User: The target is a HepT-like domain-containing protein from Desulfobacteraceae: MSGKDSFLEDERKNIEKAVIMIEGLTEKTDLSKYEVIALGTLLQNIYTGIEGIIRYQLQNMGVRLQKDENWHKNLLMKSREHGIISDAQFEGLLELLLFRHMHMHGYGFMLDETRLRELAAPVPDLCKGFLKNQNK

The starting nanobody, numbered sequentially, is: EVQLVESGGGLVQAGGSLGLSCSASGLTVSDYSMGWYRQAPGKQREFVARIGLFGGTFYADTVKGRFTISRDNAKNTVYLQMNSLKPEDTAVYYCSSKDSRGRNYWGQGTLVTVSS

Predicted structure:
């Protein structure tokens, strides 16, 4: 199973690297404007990586995914329905999804450090819990 | 109940080395972001080192290259190896665990005194 195992393993490693970088940034007392932008990008990367794993798993289970304007949220709802994520993980991922929408349509220098720190605080635990479940 | 117990503090000459240990009970150190902070007299507690949930290590600029954080999951213990010690490293050193909201839980501390 080298090809499919490689995708999941690579995504897991990428998510772990992003969390390590987030942890390094959030430990600092003050962030430069460039570090705030980097934190925002890392949070988007986390969401995208988790979404990719979820999409892969739902497809392997034969779950049909609709491609409409709400497909990101529908994906999260389907993953919760099929037990891939918990209710708490769903709420956290939904918050990251809303941030991703704003990040993709806005200027990075307008990002608010306080809001990003709040958004980032639960992310290490969210990712650890999610990746732990994927081993079964 | 969660307990973090620091040990290994003491008096050491400038330029010397000292190893601190933090034994945990009531939590598994591999499930938490574990760290070391220090507080000198009359100063606020400051960050020293952290080992994150995925094994990343982070250091304050003032200790980089001199201090090393590590963890032994089998012993449920976190370590801080301190080399090239300076008088300004004198402080009470606290072990910490970080919860899912980013808040720290603290041990009682161990005193490190670096004499010139």
């Amino acid at each position: 199973m080298s090809g499919k195992d490689s995708f999941l393993e690579d995504e897991r490693k990428n998510i772990e690297k992003a969390v390590i970088m987030i942890e390094g940034l959030t430990e600092k007392t003050d962030l430069s404007k460039y570090e705030v932008i980097a934190l925002g990008t890392l949070l988007q990367n986390i969401y995208t990586g988790i979404e990719g794993i979820i999409r892969y798993q739902l497809q392997n289970m034969g779950v049909r995914l609709q491609k409409d304007e709400n497909w990101h949220k529908n994906l999260l709802m389907k993953s919760r329905e099929h037990g891939i994520i918990s209710d708490a993980q769903f709420e956290g991922l939904l918050e990251l999804l809303l941030f991703r929408h704003m990040h993709m349509h806005g200027y990075g220098f307008m990002l608010d450090e306080t809001r990003l720190r709040e958004l980032a605080a639960p992310v290490p635990d969210l990712c650890k819990g999610f990746l732990k479940n994927q081993n079964k | 109940e969660v307990q973090l117990v620091e040990s290994g503090g003491g008096l050491v000459q400038a330029g010397g080395s000292l190893g601190l240990s933090c034994s945990a009970s009531g939590l598994t150190v591999s499930d938490y972001s574990m760290g070391w902070y220090r507080q000198a007299p009359g100063k606020q507690r400051e960050f020293v080192a952290r080992i994150g949930l995925f094994g990343g290590t982070f250091y304050a600029d003032t200790v980089k290259g001199r201090f090393t954080i590590s963890r032994d999951n089998a012993k449920n213990t976190v370590y801080l190896q301190m080399n090239s010690l300076k008088p300004e490293d004198t402080a009470v050193y606290y072990c910490s665990s970080k919860d899912s909201r980013g808040r720290n839980y603290w041990g009682q501390g161990t005193l490190v005194t670096v004499s010139s």

How does it sit?

Advisor: It lies against helices. In CDR2, Phe54 packs among the target's Glu16, Val19, Ile20, Cys127, Lys128 and Leu131, with Leu53 and Phe58 covering neighboring surface. The nanobody's Tyr37, Phe47, Arg50 and Lys98 gather around the target's Glu27. All structures and binding effects here are computed, not measured, and may be mistaken.

User: With F54S, is binding tightened or loosened?

Advisor: Greatly loosened, in the prediction. No reliable pose remains, probably because little serine cannot fill the ring's largely hydrophobic site. The starting design stays the reference for comparison.

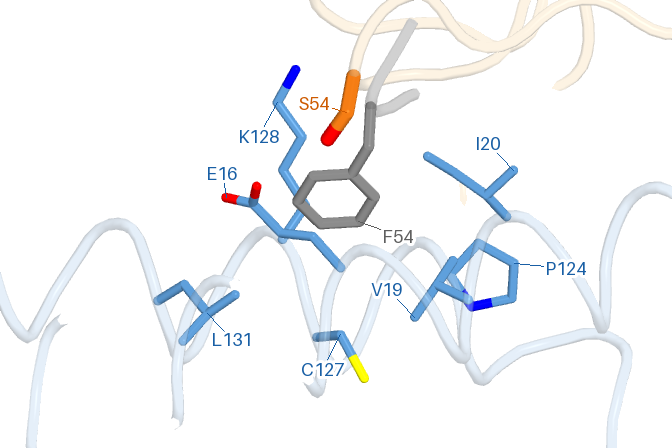
F54S on the earlier pose, old side chain gray and new orange, with target residues including Val19, Ile20 and Leu131 in blue. Throughout, dashed lines are the polar contacts of just the one model drawn; some don't hold up in repeat predictions, and the text doesn't count them.

User: Does F58L make the binder stickier?

Advisor: No, it is predicted to be far less sticky. Phe58 covers the target's Ile20, Glu23 and Gly24, while the leucine design has no convincing placement. A flat ring may suit the shallow surface at a glycine.

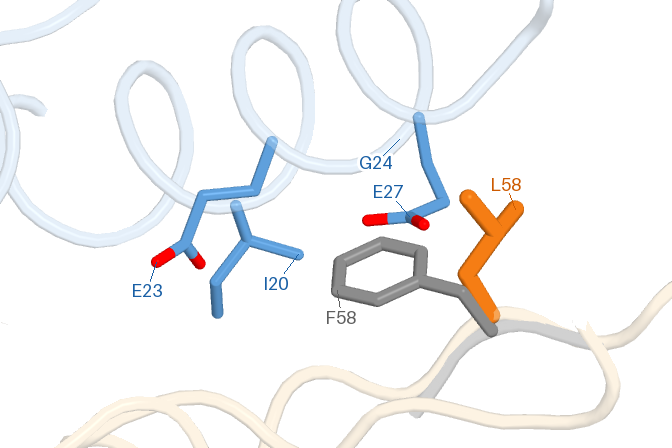
F58L on the earlier pose, near the target's Ile20, Glu23 and Gly24.

User: Does L53K help it stick?

Advisor: No, modelled binding is much worse. Leu53 rests on the target's Pro124, Asp125 and Lys128, and its backbone hydrogen-bonds to Glu23 and Lys128. With lysine the pose becomes uncertain, perhaps through repulsion from Lys128.

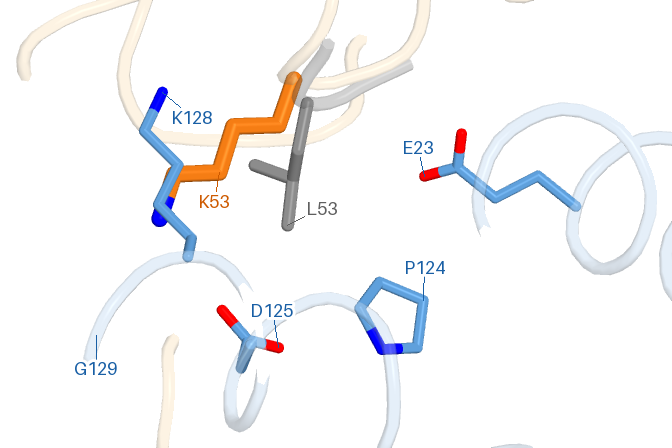
L53K on the earlier pose, near the target's Pro124, Asp125 and Lys128.

User: Does R50K with F54L gain or lose affinity?

Advisor: It loses a great deal of predicted affinity, and no dependable pose emerges. Lysine keeps the charge of CDR2's Arg50 but lacks its broad head for pairing with the target's Glu27, while leucine is smaller than Phe54. Either could be responsible.

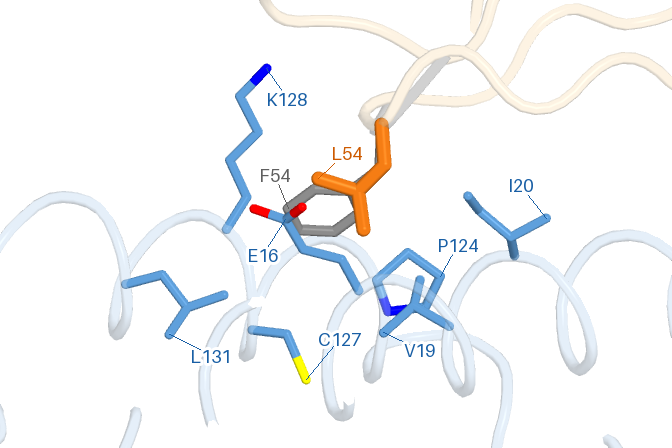
F54L on the earlier pose, near the target's Val19, Ile20 and Leu131.

User: Do G52P and R101P together undermine the reference?

Advisor: Yes, severely, by the prediction. Gly52 in CDR2 only grazes the target's Glu23, as Arg101 in CDR3 does Ala121, yet the new design finds no trustworthy pose. Either proline might distort its loop.

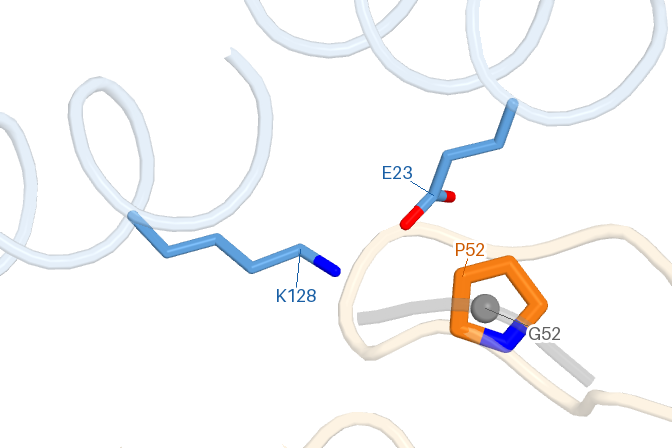
G52P beside the target's Glu23 and Lys128.

User: Does Y32H tighten or loosen binding?

Advisor: It tightens it, going by the model. Neither residue at this CDR1 position steadily touches the target, and the nanobody's Lys98 loses its salt bridge to Glu27, so the contacts don't explain the gain. This becomes the reference.

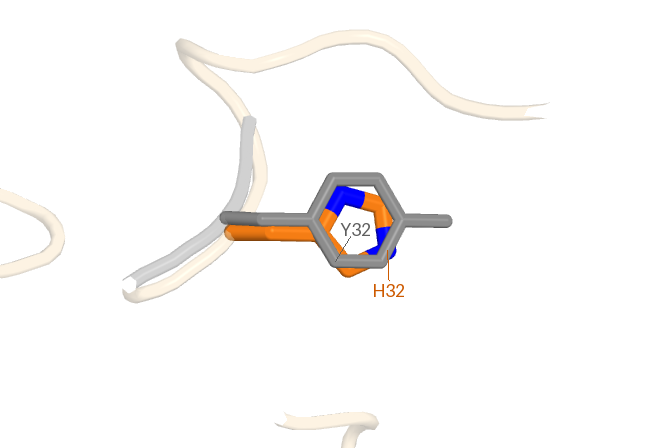
Y32H, with no target residue close enough to draw.

User: Is the design with R50E stickier?

Advisor: No, far less sticky, as computed. Arg50 packs against the target's Glu27 and forms a salt bridge with it. Glutamate would put like charges together, which plausibly explains why no credible pose survives.

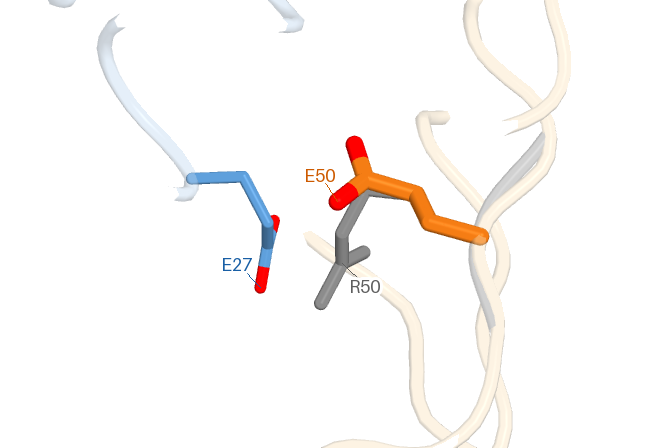
R50E on the earlier pose, beside the target's Glu27.

User: Does F54Y make it stick better?

Advisor: No, binding is expected to be much worse, with no settled pose. Tyrosine adds only a hydroxyl, but the site around the target's Val19, Ile20 and Leu131 may have neither room nor a partner for it.

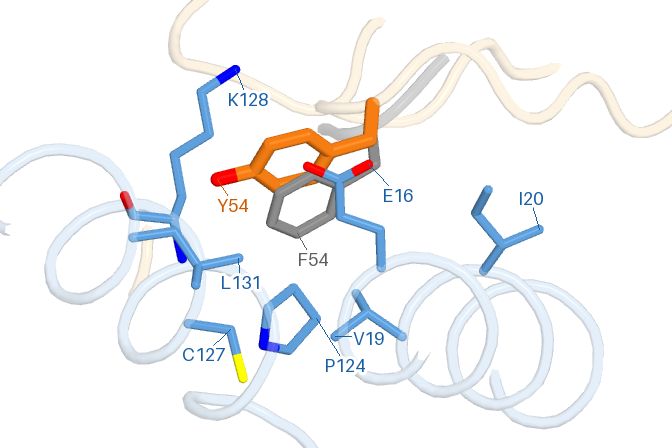
F54Y on the earlier pose, near the target's Val19, Ile20 and Leu131.

User: Is affinity gained or lost with L53V?

Advisor: Predicted affinity is gained. Valine keeps both backbone hydrogen bonds and the packing on the target's Pro124 and Lys128. It and the nanobody's Ser100 stop packing on Asp125, which now hydrogen-bonds to the nanobody's His32. That new bond may account for the gain. The reference now carries Y32H and L53V.

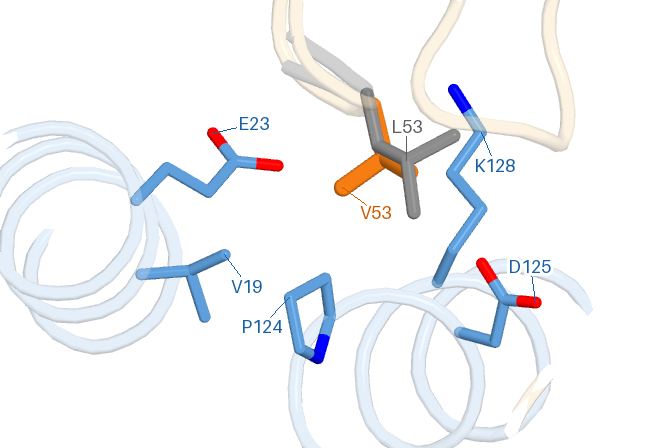
L53V near the target's Glu23, Pro124, Asp125 and Lys128.

User: Does G56S with K98R undermine that?

Advisor: Yes, modelled binding weakens. CDR2 position 56 skims the target's Ile20 either way. In CDR3, Lys98 brushes Glu27 and Asp125, whereas arginine packs on Ala121. The nanobody's Val53 and Ser100 pick up Asp125, but Tyr37 loses its hydrogen bond to Glu27, Phe54 loses Cys127, and Phe58 loses Ile20. Those losses seem to dominate, whichever swap causes them.

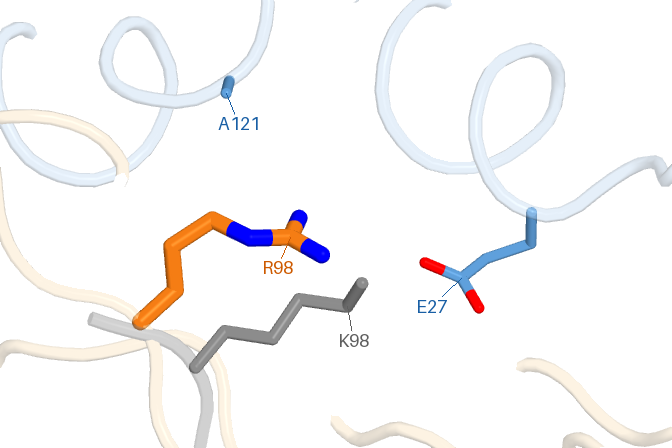
K98R near the target's Glu27 and Ala121.

User: With F58V and G102E, is binding tighter or looser?

Advisor: Much looser, the prediction suggests. The pose changes, and Val58 meets the target's Lys17, Ile20 and Met21 in place of Ile20, Glu23 and Gly24. In CDR3, Gly102 hardly touches Ala121, while glutamate lands near the negative Glu23 and Asp125. Both the missing ring and repulsion could contribute.

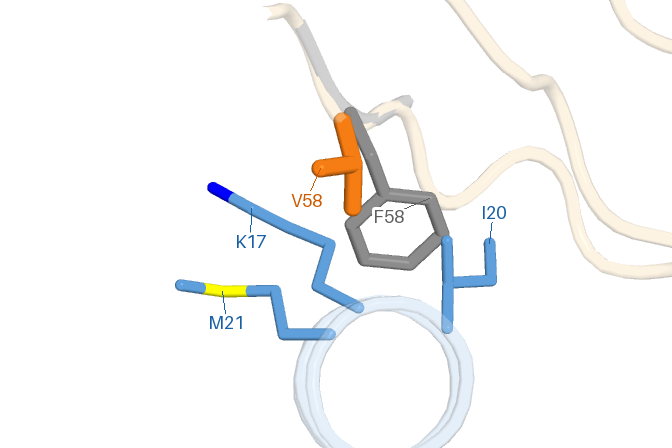
F58V near the target's Lys17, Ile20 and Met21, with the old binder laid onto the new pose.

User: Does V53Y with T57I make it stickier?

Advisor: Yes, it is predicted to be stickier. Tyr53 keeps valine's contacts and adds packing and a hydrogen bond with the target's Asp125. CDR2 position 57 makes no lasting contact before or after. The nanobody's Asp31 now packs on Lys128, although Ser30 and His32 lose their hydrogen bonds to Lys128 and Asp125. Tyrosine's reach is a plausible explanation, but the swaps aren't separated. Both join the reference.

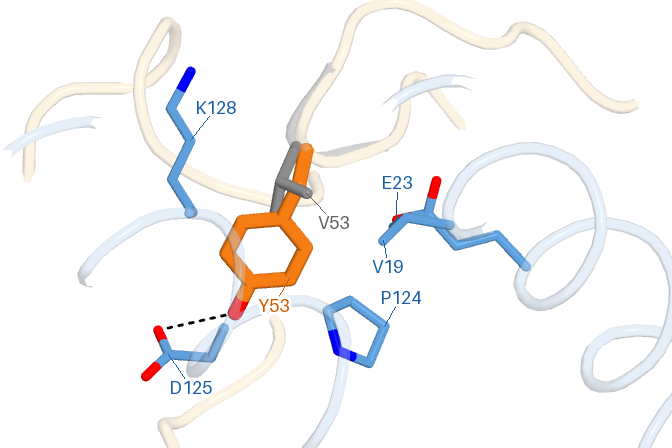
V53Y near the target's Glu23, Pro124, Asp125 and Lys128.

User: Does D31A improve binding?

Advisor: No, computed binding is worse. Asp31 in CDR1 packs on the target's Lys128 and forms a salt bridge with Lys132. Alanine only brushes Lys128 and has no charge to offer, the likely cost.

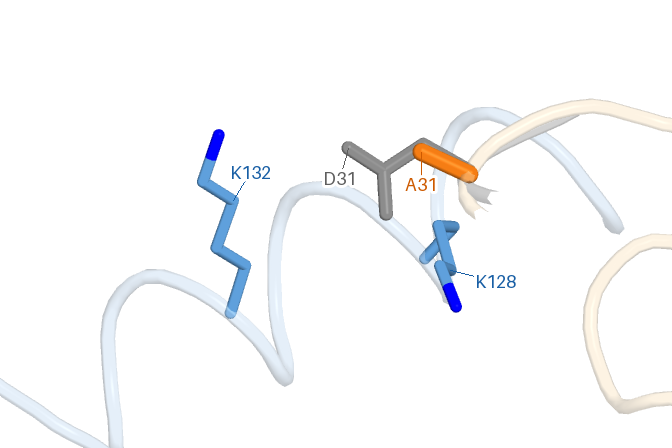
D31A beside the target's Lys128 and Lys132.

User: Does G102M gain or lose affinity?

Advisor: It loses a lot of predicted affinity. Methionine packs on the target's Ala121, which glycine scarcely reaches, and the nanobody's Ser30 regains its backbone bond to Lys128. However, Asp31 stops packing on Lys128 and Tyr37 loses its bond to Glu27. The added bulk may nudge the binder out of place.

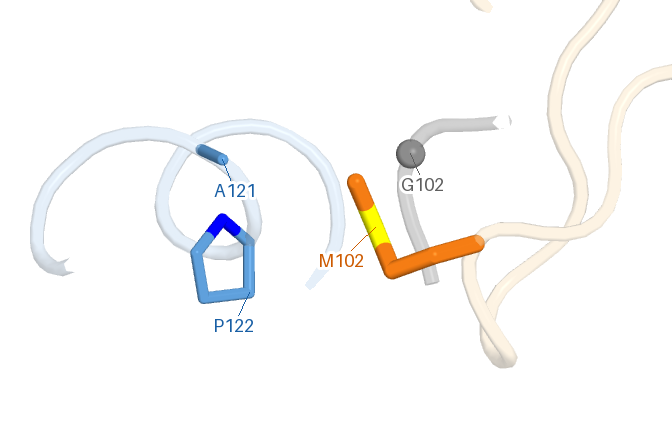
G102M near the target's Ala121 and Pro122, with the old binder laid onto the new pose.

User: Does D31T undermine the reference?

Advisor: Yes, heavily, in the model. Like alanine, threonine makes only glancing contact with the target's Lys128 and forfeits the Lys132 salt bridge. The contacts don't show why its penalty is larger.

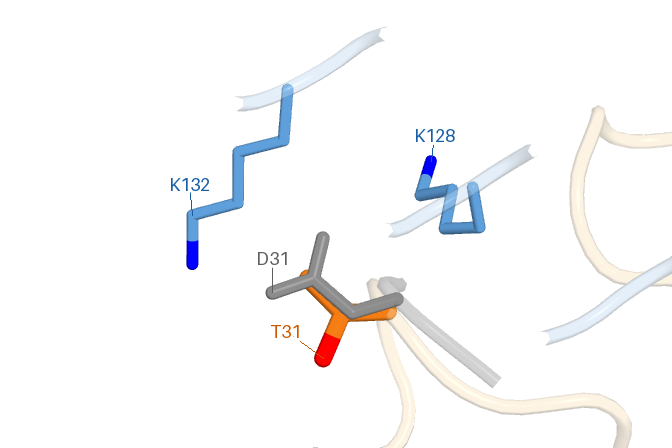
D31T beside the target's Lys128 and Lys132.

User: Which design is best overall?

Advisor: The one carrying Y32H, L53Y and T57I relative to the start. It is predicted to bind far better, with a confidently modelled interface: EVQLVESGGGLVQAGGSLGLSCSASGLTVSDHSMGWYRQAPGKQREFVARIGYFGGIFYADTVKGRFTISRDNAKNTVYLQMNSLKPEDTAVYYCSSKDSRGRNYWGQGTLVTVSS

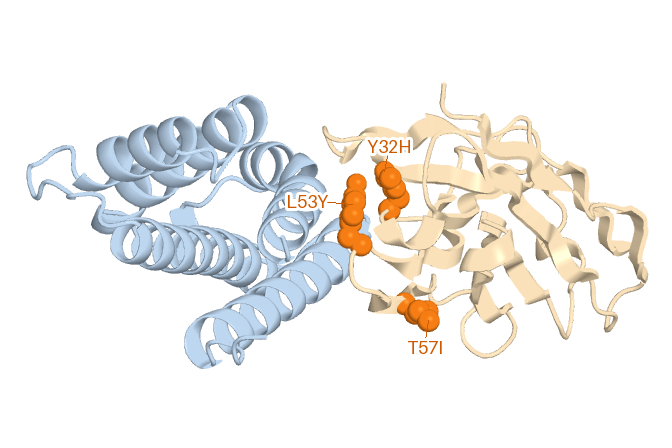
The final complex, target pale blue and binder pale orange, with side chains changed from the start as orange spheres.

User: What does this target want from a binder?

Advisor: The predictions favor phenylalanine at binder position 54, in the hydrophobic site around the target's Val19, Ile20 and Leu131, and at 58, over Ile20, Glu23 and Gly24. Position 53 suits an uncharged side chain packing on Pro124 and Lys128, with tyrosine also reaching Asp125. Charges should complement the target: binder Arg50, flanked by Tyr37 and Phe47, for Glu27, and binder Asp31 for Lys132. His32 and Ile57 are carried along without steady contacts.

The predictions argue against shrinking either phenylalanine, adding a hydroxyl at 54, lysine at 53, reversing the charge at 50, removing it at 31, enlarging Gly102, or pairing prolines at 52 and 101.